Designing a nanobody against an M1 aminopeptidase domain

A glutamate stands on one of the target's helices, an acidic side chain with greasy neighbours. The target is a peptidase M1 alanyl aminopeptidase C-terminal domain-containing protein from Burkholderiales, and the binder is a 114-residue nanobody. All structures and outcomes here are model predictions, and experiments might disagree.

Target: MAVAIEHPAFKMNNPNRVRSVIHAFCLNNPASFHQADGSGYAFCAESVLALDPINPQVAARLARGLDRWRHFAQPYQGHMLSALKQVAACETLSADVKEVVSKALAS

Starting nanobody: QVQLVESGGGLVQVGGSLRLSCVVSGSVSSILRVGWYRQAPGKRREMVADINVFAPDKYAGSVKGRFTISRDNAKKTSYLQMNNVKPEDTGVYYCRLPGAPSYWGQGTQVTVSS

Predicted starting complex, target first:
């Protein structure tokens, strides 16, 4: 969590670098993403919601990082579920992200 | 819950400068989106400046070149630097965290005097 926020891309307001850092953190860095306090999952949800109005397809791919929540033990499972519910609560959610999150919650 | 508290408003002379702050507290890991809005008496609340980390910063045409939005993620704070202020900049300034739900501050008054 703290490592992704501290990346220079966030300080320099570089959108393309920020996208790459967030994608790497959520999808390609399981040790940092899967935190027992759920902070990685909350950050992923916040990132999906920020990215969705800009690029729904990329936001949907990012949201897939939470798909397998039922395969994790507590407390990870509960935190992943909470993150999915946070995204699902958005009234203006794109069809792309809505599909991913609805399917994850239904399974 | 998320709380936003604006500060830094007040009386400023035409052509002067003022810096507004918006401190974000509660269950937010970082500021990925933040906007500044303003409302003059009898008018609609309008966007002044907006950050989305996945896009270039946005500004209302009336403030471009004079105002600068920024954020300090470590302090969970957004700033609106107001330079070369004009009488039409008078109003209540609000910060907003867009999302589900959107969170708003209570506002800070800016009054530009001649």
């Amino acid at each position: 969590m703290a490592v992704a926020i501290e990346h220079p891309a966030f300080k320099m307001n570089n959108p393309n670098r920020v996208r790459s850092v967030i994608h790497a953190f959520c999808l390609n860095n399981p040790a940092s993403f899967h935190q027992a306090d759920g902070s990685g999952y909350a950050f992923c949800a916040e990132s999906v919601l920020a990215l969705d109005p800009i690029n729904p397809q990329v936001a949907a791919r990012l949201a897939r990082g939470l798909d397998r929540w039922r395969h994790f033990a507590q407390p990870y499972q509960g935190h992943m579920l909470s993150a999915l519910k946070q995204v699902a609560a958005c009234e203006t959610l794109s069809a792309d992200v809505k599909e991913v999150v609805s399917k994850a919650l239904a399974s | 819950q998320v709380q936003l508290v604006e500060s830094g408003g007040g009386l400023v002379q035409v052509g002067g400068s003022l810096r507004l702050s918006c401190v974000v507290s509660g269950s937010v890991s970082s500021i990925l989106r933040v906007g500044w809005y303003r409302q003059a008496p009898g008018k609609r609340r309008e966007m002044v400046a907006d950050i989305n980390v996945f896009a270039p910063d946005k500004y209302a045409g009336s403030v471009k070149g004079r105002f600068t939005i920024s954020r300090d993620n470590a302090k969970k704070t957004s700033y609106l630097q107001m330079n070369n202020v004009k009488p039409e900049d008078t109003g209540v300034y609000y910060c907003r965290l867009p999302g589900a739900p959107s969170y708003w501050g209570q506002g800070t008054q800016v009054t530009v005097s001649s």

Numbering runs sequentially along each chain, without an antibody scheme, and mutations are always in the binder. The glutamate is target E46. At the start, binder S29 in CDR1 hydrogen-bonds to it, and binder L32 rests against target F43, E46 and S47. In CDR2, binder F54 lies among target V18, R19, I22, S47, A50, L51 and I54. Each variant is built on the best design so far and compared with it.

Q: Can I order N to L at position 52 without worrying about losing binding?

A: No, predicted binding drops sharply. Binder N52, in CDR2, hydrogen-bonds to the backbone of target A50 and leans on target I54. With leucine, no reliable complex emerges. Leucine is similar in size but has no polar group, so the missing bond is a likely cause.

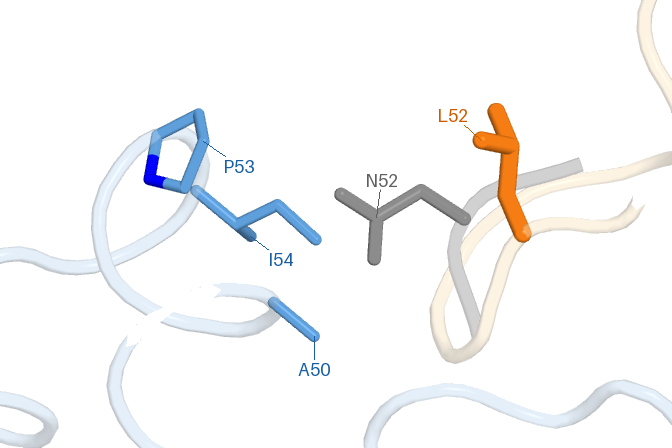
N to L at position 52 near target A50, P53 and I54, with the old side chain gray, the new one orange and target residues blue. Only one of the repeated predictions is pictured each time, with dashes for its possible hydrogen bonds; the text goes by what most predictions agree on, which may be fewer bonds.

Q: Would S to D at position 27 make binding worse or better?

A: Neither, by prediction. This CDR1 serine has no lasting contact, and aspartate only grazes target E46, probably too lightly for the like charges to matter. Serine stays.

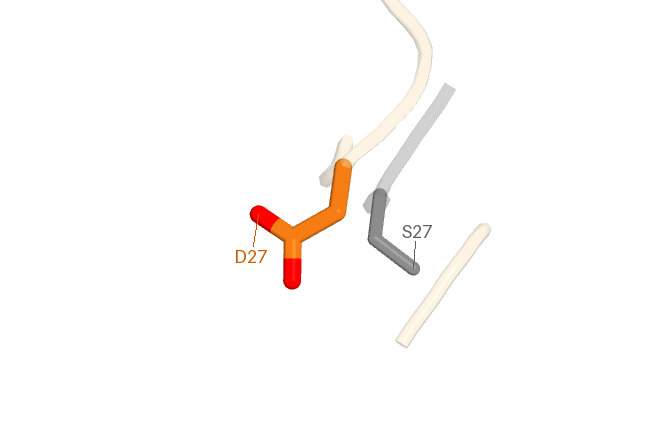
S to D at position 27, with no target residue near enough to draw.

Q: A variant with S to N at position 29, N to L at 52 and A to L at 55 binds about as well as the best design so far. True or false?

A: False; it is predicted to bind far worse, and cannot be placed reliably. The original residues bond to target E46 and A50 and touch target I54. Leucine at 52 is damaging alone, so this says little about the other two mutations.

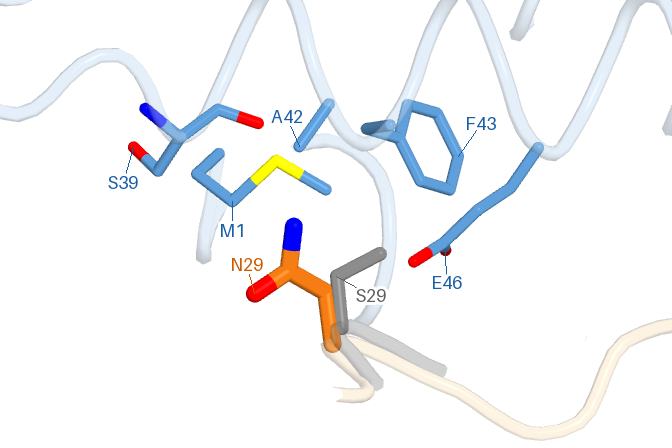
S to N at position 29, overlaid on the earlier pose, near target S39, A42, F43 and E46.

Q: Is combining L to I at position 32, R to H at 33, F to L at 54 and P to I at 56 favourable or unfavourable?

A: Strongly unfavourable in the model, which finds no dependable pose. Binder L32 and F54 supply much of the hydrophobic contact, while R33 touches target A50 and P56 brushes target P15. Losing the aromatic ring may hurt, but no mutation is isolated here.

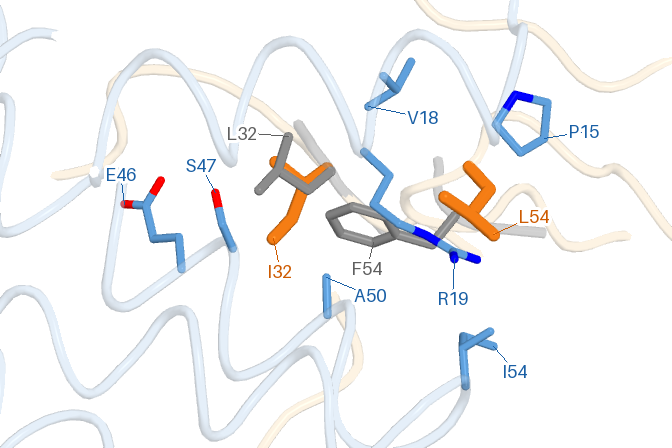
F to L at position 54 and L to I at 32, overlaid on the earlier pose, near target V18, R19, E46, S47 and A50.

Q: Can I order S to Q at position 29 and expect binding to hold?

A: Yes, predicted binding improves. Glutamine gives up serine's side-chain hydrogen bond to target E46, keeps the backbone one, and lies against target S39, A42, F43 and E46. Its longer reach seems to repay the lost bond. Q29 is carried forward.

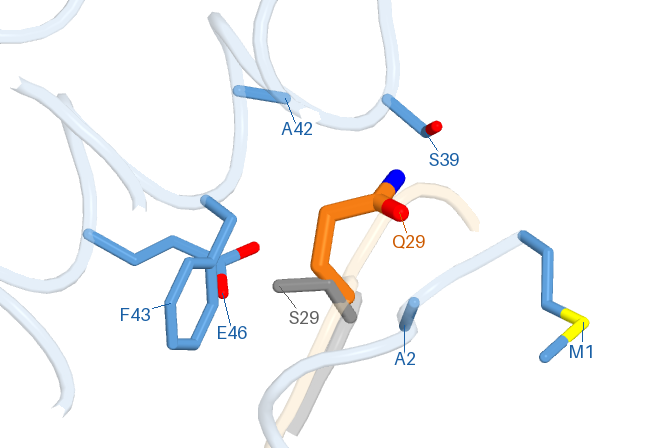
S to Q at position 29, near target S39, A42, F43 and E46.

Q: Would Q to N at position 29 make binding worse or better?

A: Worse, the model predicts. Asparagine keeps the backbone bond to target E46 but loses glutamine's packing, although binder F54 gains contact with target S47. The same amide, one carbon shorter, apparently falls short of the surface. Glutamine stays.

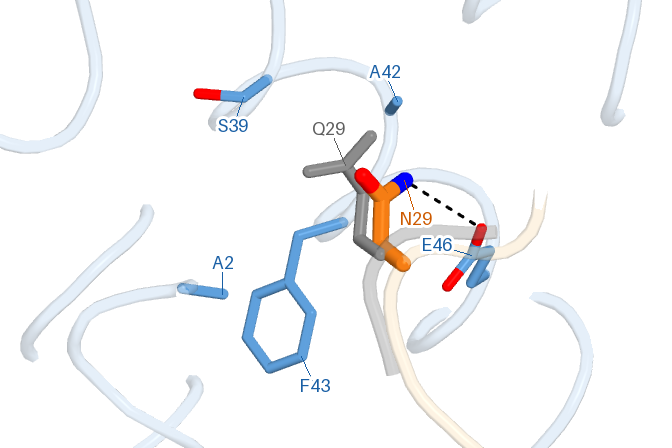
Q to N at position 29, near target S39, A42, F43 and E46.

Q: G to L at position 99 leaves binding about the same. True or false?

A: False; the variant is predicted to bind better. This CDR3 glycine has no lasting contact, whereas leucine lightly meets target E46, L49 and Q86. Binder R33 meanwhile loses its packing on target A50. Such faint contacts hardly explain the gain; replacing glycine may also steady the loop. L99 is kept.

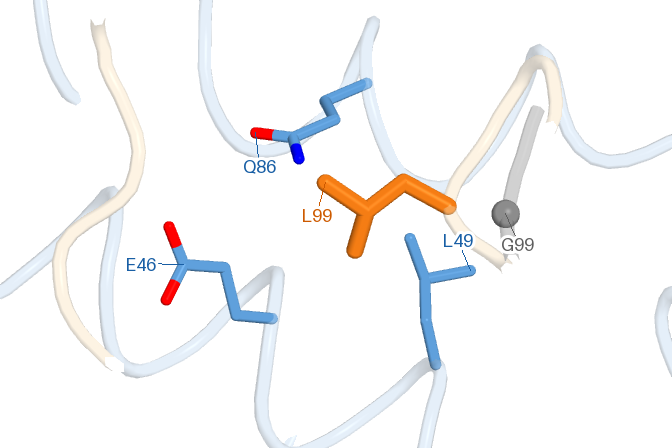
G to L at position 99, near target E46, L49 and Q86.

Q: Is A to S at position 100 favourable or unfavourable?

A: Neither; it looks neutral in the model. Both residues sit against target A89 and C90, and serine adds a hydrogen bond to the backbone of target Q86. That bond may only replace one to water. The variant is set aside.

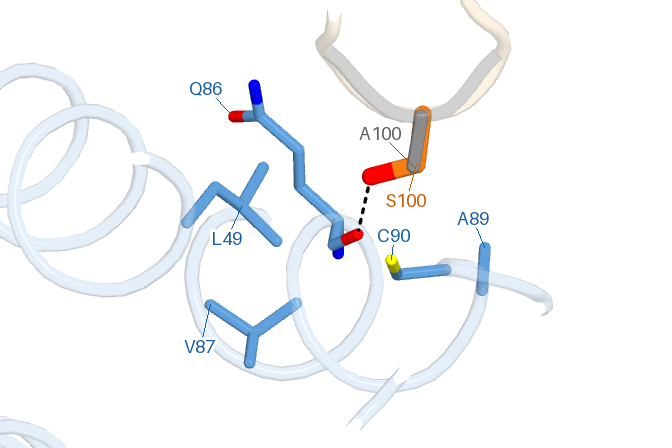
A to S at position 100, near target Q86, A89 and C90.

Q: Can I order S to I at position 27, Q to F at 29, L to V at 32 and A to L at 55 without risking binding?

A: No, computed binding falls steeply, and no trustworthy pose remains. All four original residues touch the target, with binder Q29 and L32 both against target F43 and E46. Reshaping them together may spoil that fit, but the blame cannot be divided.

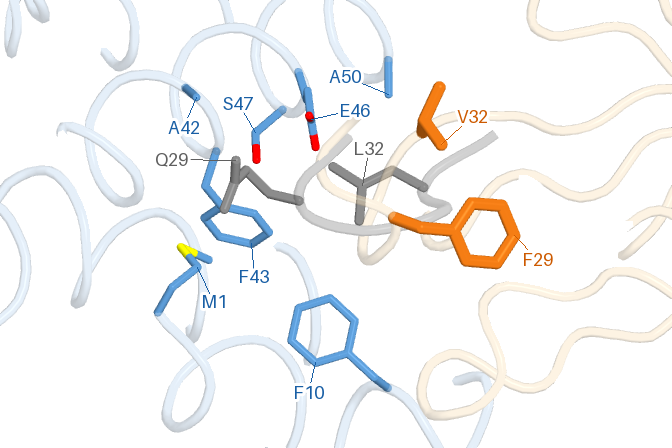
Q to F at position 29 and L to V at 32, overlaid on the earlier pose, near target F10, A42, F43 and E46.

Q: Would S to A at position 30, D to I at 57 and A to S at 100 together make binding worse or better?

A: Better, by prediction. Binder A30 keeps serine's contact with target F43 and backbone bond to target E46, and also meets target I5. Position 57 skims target N13 before and after, and S100 again bonds to target Q86. Since serine at 100 is neutral alone, the other two may matter more, but neither is isolated. All three go forward.

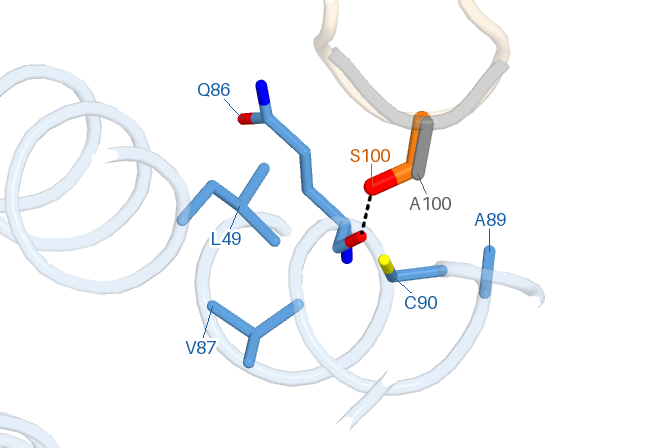
A to S at position 100, near target Q86, A89 and C90.

Q: S to F at position 100 leaves binding about the same. True or false?

A: False; predicted binding is worse. Phenylalanine keeps contact with target A89 and C90 and reaches target E91, but loses the bond to target Q86. Alanine does as well as serine without that bond, so bulk is the likelier problem. Serine stays.

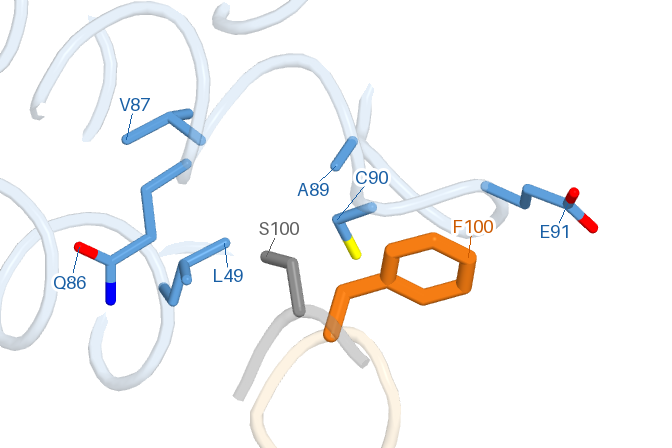
S to F at position 100, near target Q86, A89, C90 and E91.

Q: Is P to I at position 56 favourable or unfavourable?

A: Strongly unfavourable in the model, with no reliable placement. Proline only brushes target P15, so contacts do not explain this. Its rigid ring may shape CDR2 for its neighbours. This mutation might also account for the loss in the earlier variant containing it.

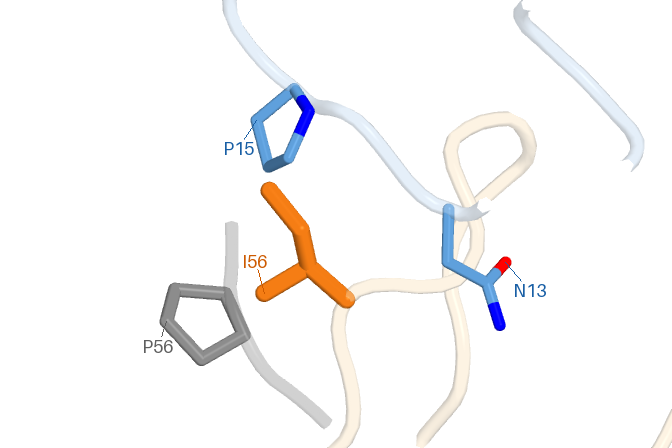
P to I at position 56, overlaid on the earlier pose, near target N13 and P15.

Q: Can I order L to K at position 32 without worrying about losing binding?

A: No, binding is predicted to drop. Lysine keeps leucine's contacts with target F43, E46 and S47, adds target F10, and forms a salt bridge with E46. Stripping water from a charge in this greasy spot probably costs more than the bridge returns. Leucine stays.

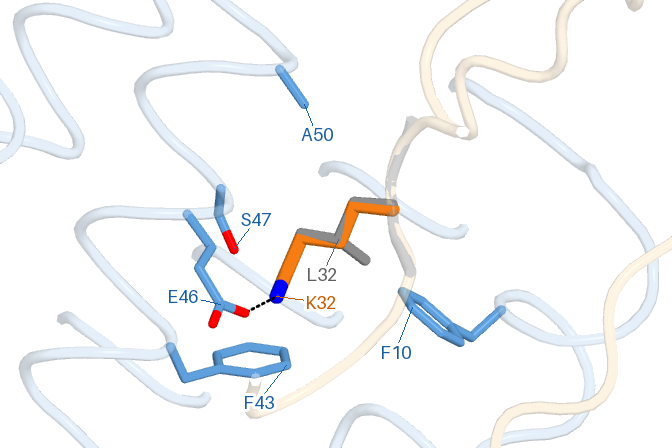
L to K at position 32, near target F10, F43, E46 and S47.

Q: Would L to F at position 32, L to A at 99 and S to L at 100 together make binding worse or better?

A: Far worse, the model predicts. Binder F32 adds target F10, I22 and A50 to its contacts, but A99 no longer reaches target E46 and L100 loses its hold altogether. Elsewhere, binder Q29 and N52 lose some packing, F54 meets target P15, and framework R71 switches its hydrogen bond from target F10 to N13. The larger ring may nudge the interface, though the CDR3 mutations could equally be responsible.

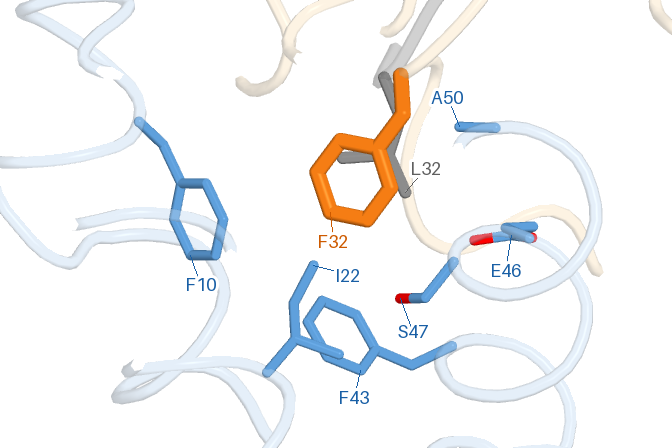
L to F at position 32, near target F10, I22, F43, E46 and A50.

Q: A variant with R to H at position 33, V to I at 34, P to K at 98 and P to R at 101 binds about as well as the best design so far. True or false?

A: False; it is predicted to bind better. Binder H33 grazes target A50, where arginine grazed A50 and P53, and the other three have no lasting contact before or after. Binder L99 now settles against target E46, while S100 loses its bond to target Q86. Removing two prolines may let CDR3 adjust, but no single mutation can be credited. All four are kept.

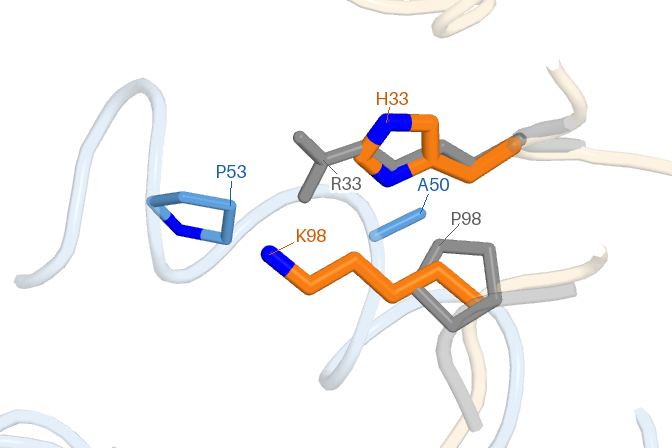
R to H at position 33 and P to K at 98, with target A50 and P53.

Q: Is A to P at position 55 favourable or unfavourable?

A: Strongly unfavourable by prediction. Alanine rests on target I54, whereas proline meets target P15 and the nanobody shifts. Binder L32 loses target F43 and E46, and binder F54 loses target I22. Proline probably bends CDR2 out of its fitting shape. Alanine stays.

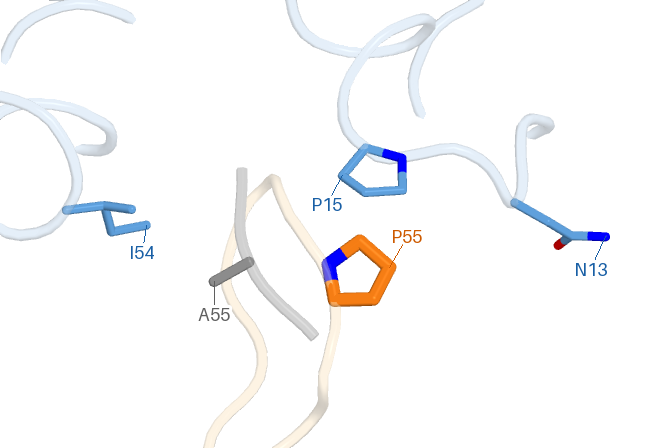
A to P at position 55, near target N13, P15 and I54.

The best design overall carries Q29, A30, H33, I34, I57, K98, L99, S100 and R101. It is predicted to bind far better than the start, with a confidently modelled interface.

Final nanobody: QVQLVESGGGLVQVGGSLRLSCVVSGSVQAILHIGWYRQAPGKRREMVADINVFAPIKYAGSVKGRFTISRDNAKKTSYLQMNNVKPEDTGVYYCRLKLSRSYWGQGTQVTVSS

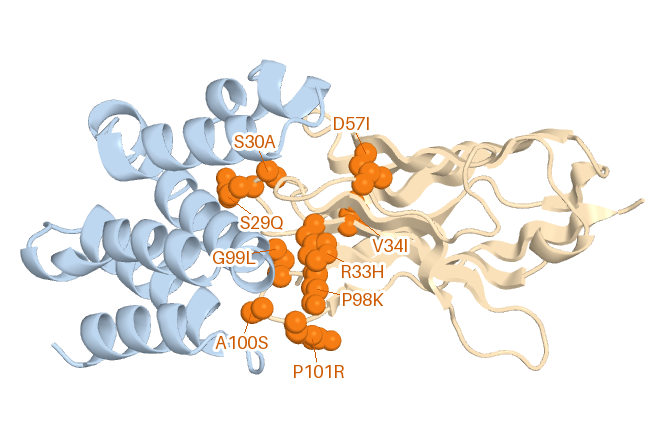
The final complex, with the target pale blue, the binder pale orange and side chains that differ from the start as orange spheres.

The predictions favour a binder that surrounds target E46 with uncharged groups: backbone hydrogen bonds from positions 29 and 30, a glutamine at 29 long enough to reach target S39, A42 and F43, and leucines at 32 and 99. Position 100 suits a small residue, alanine or serine, against target A89 and C90.

In CDR2, they favour keeping N52 for its bond to the target A50 backbone, A55 against target I54, and P56. Binder V53 and F54 cover the hydrophobic patch around target V18, though neither is tested alone. The choices to avoid are asparagine at 29, lysine at 32, leucine at 52, proline at 55, isoleucine at 56 and bulk at 100.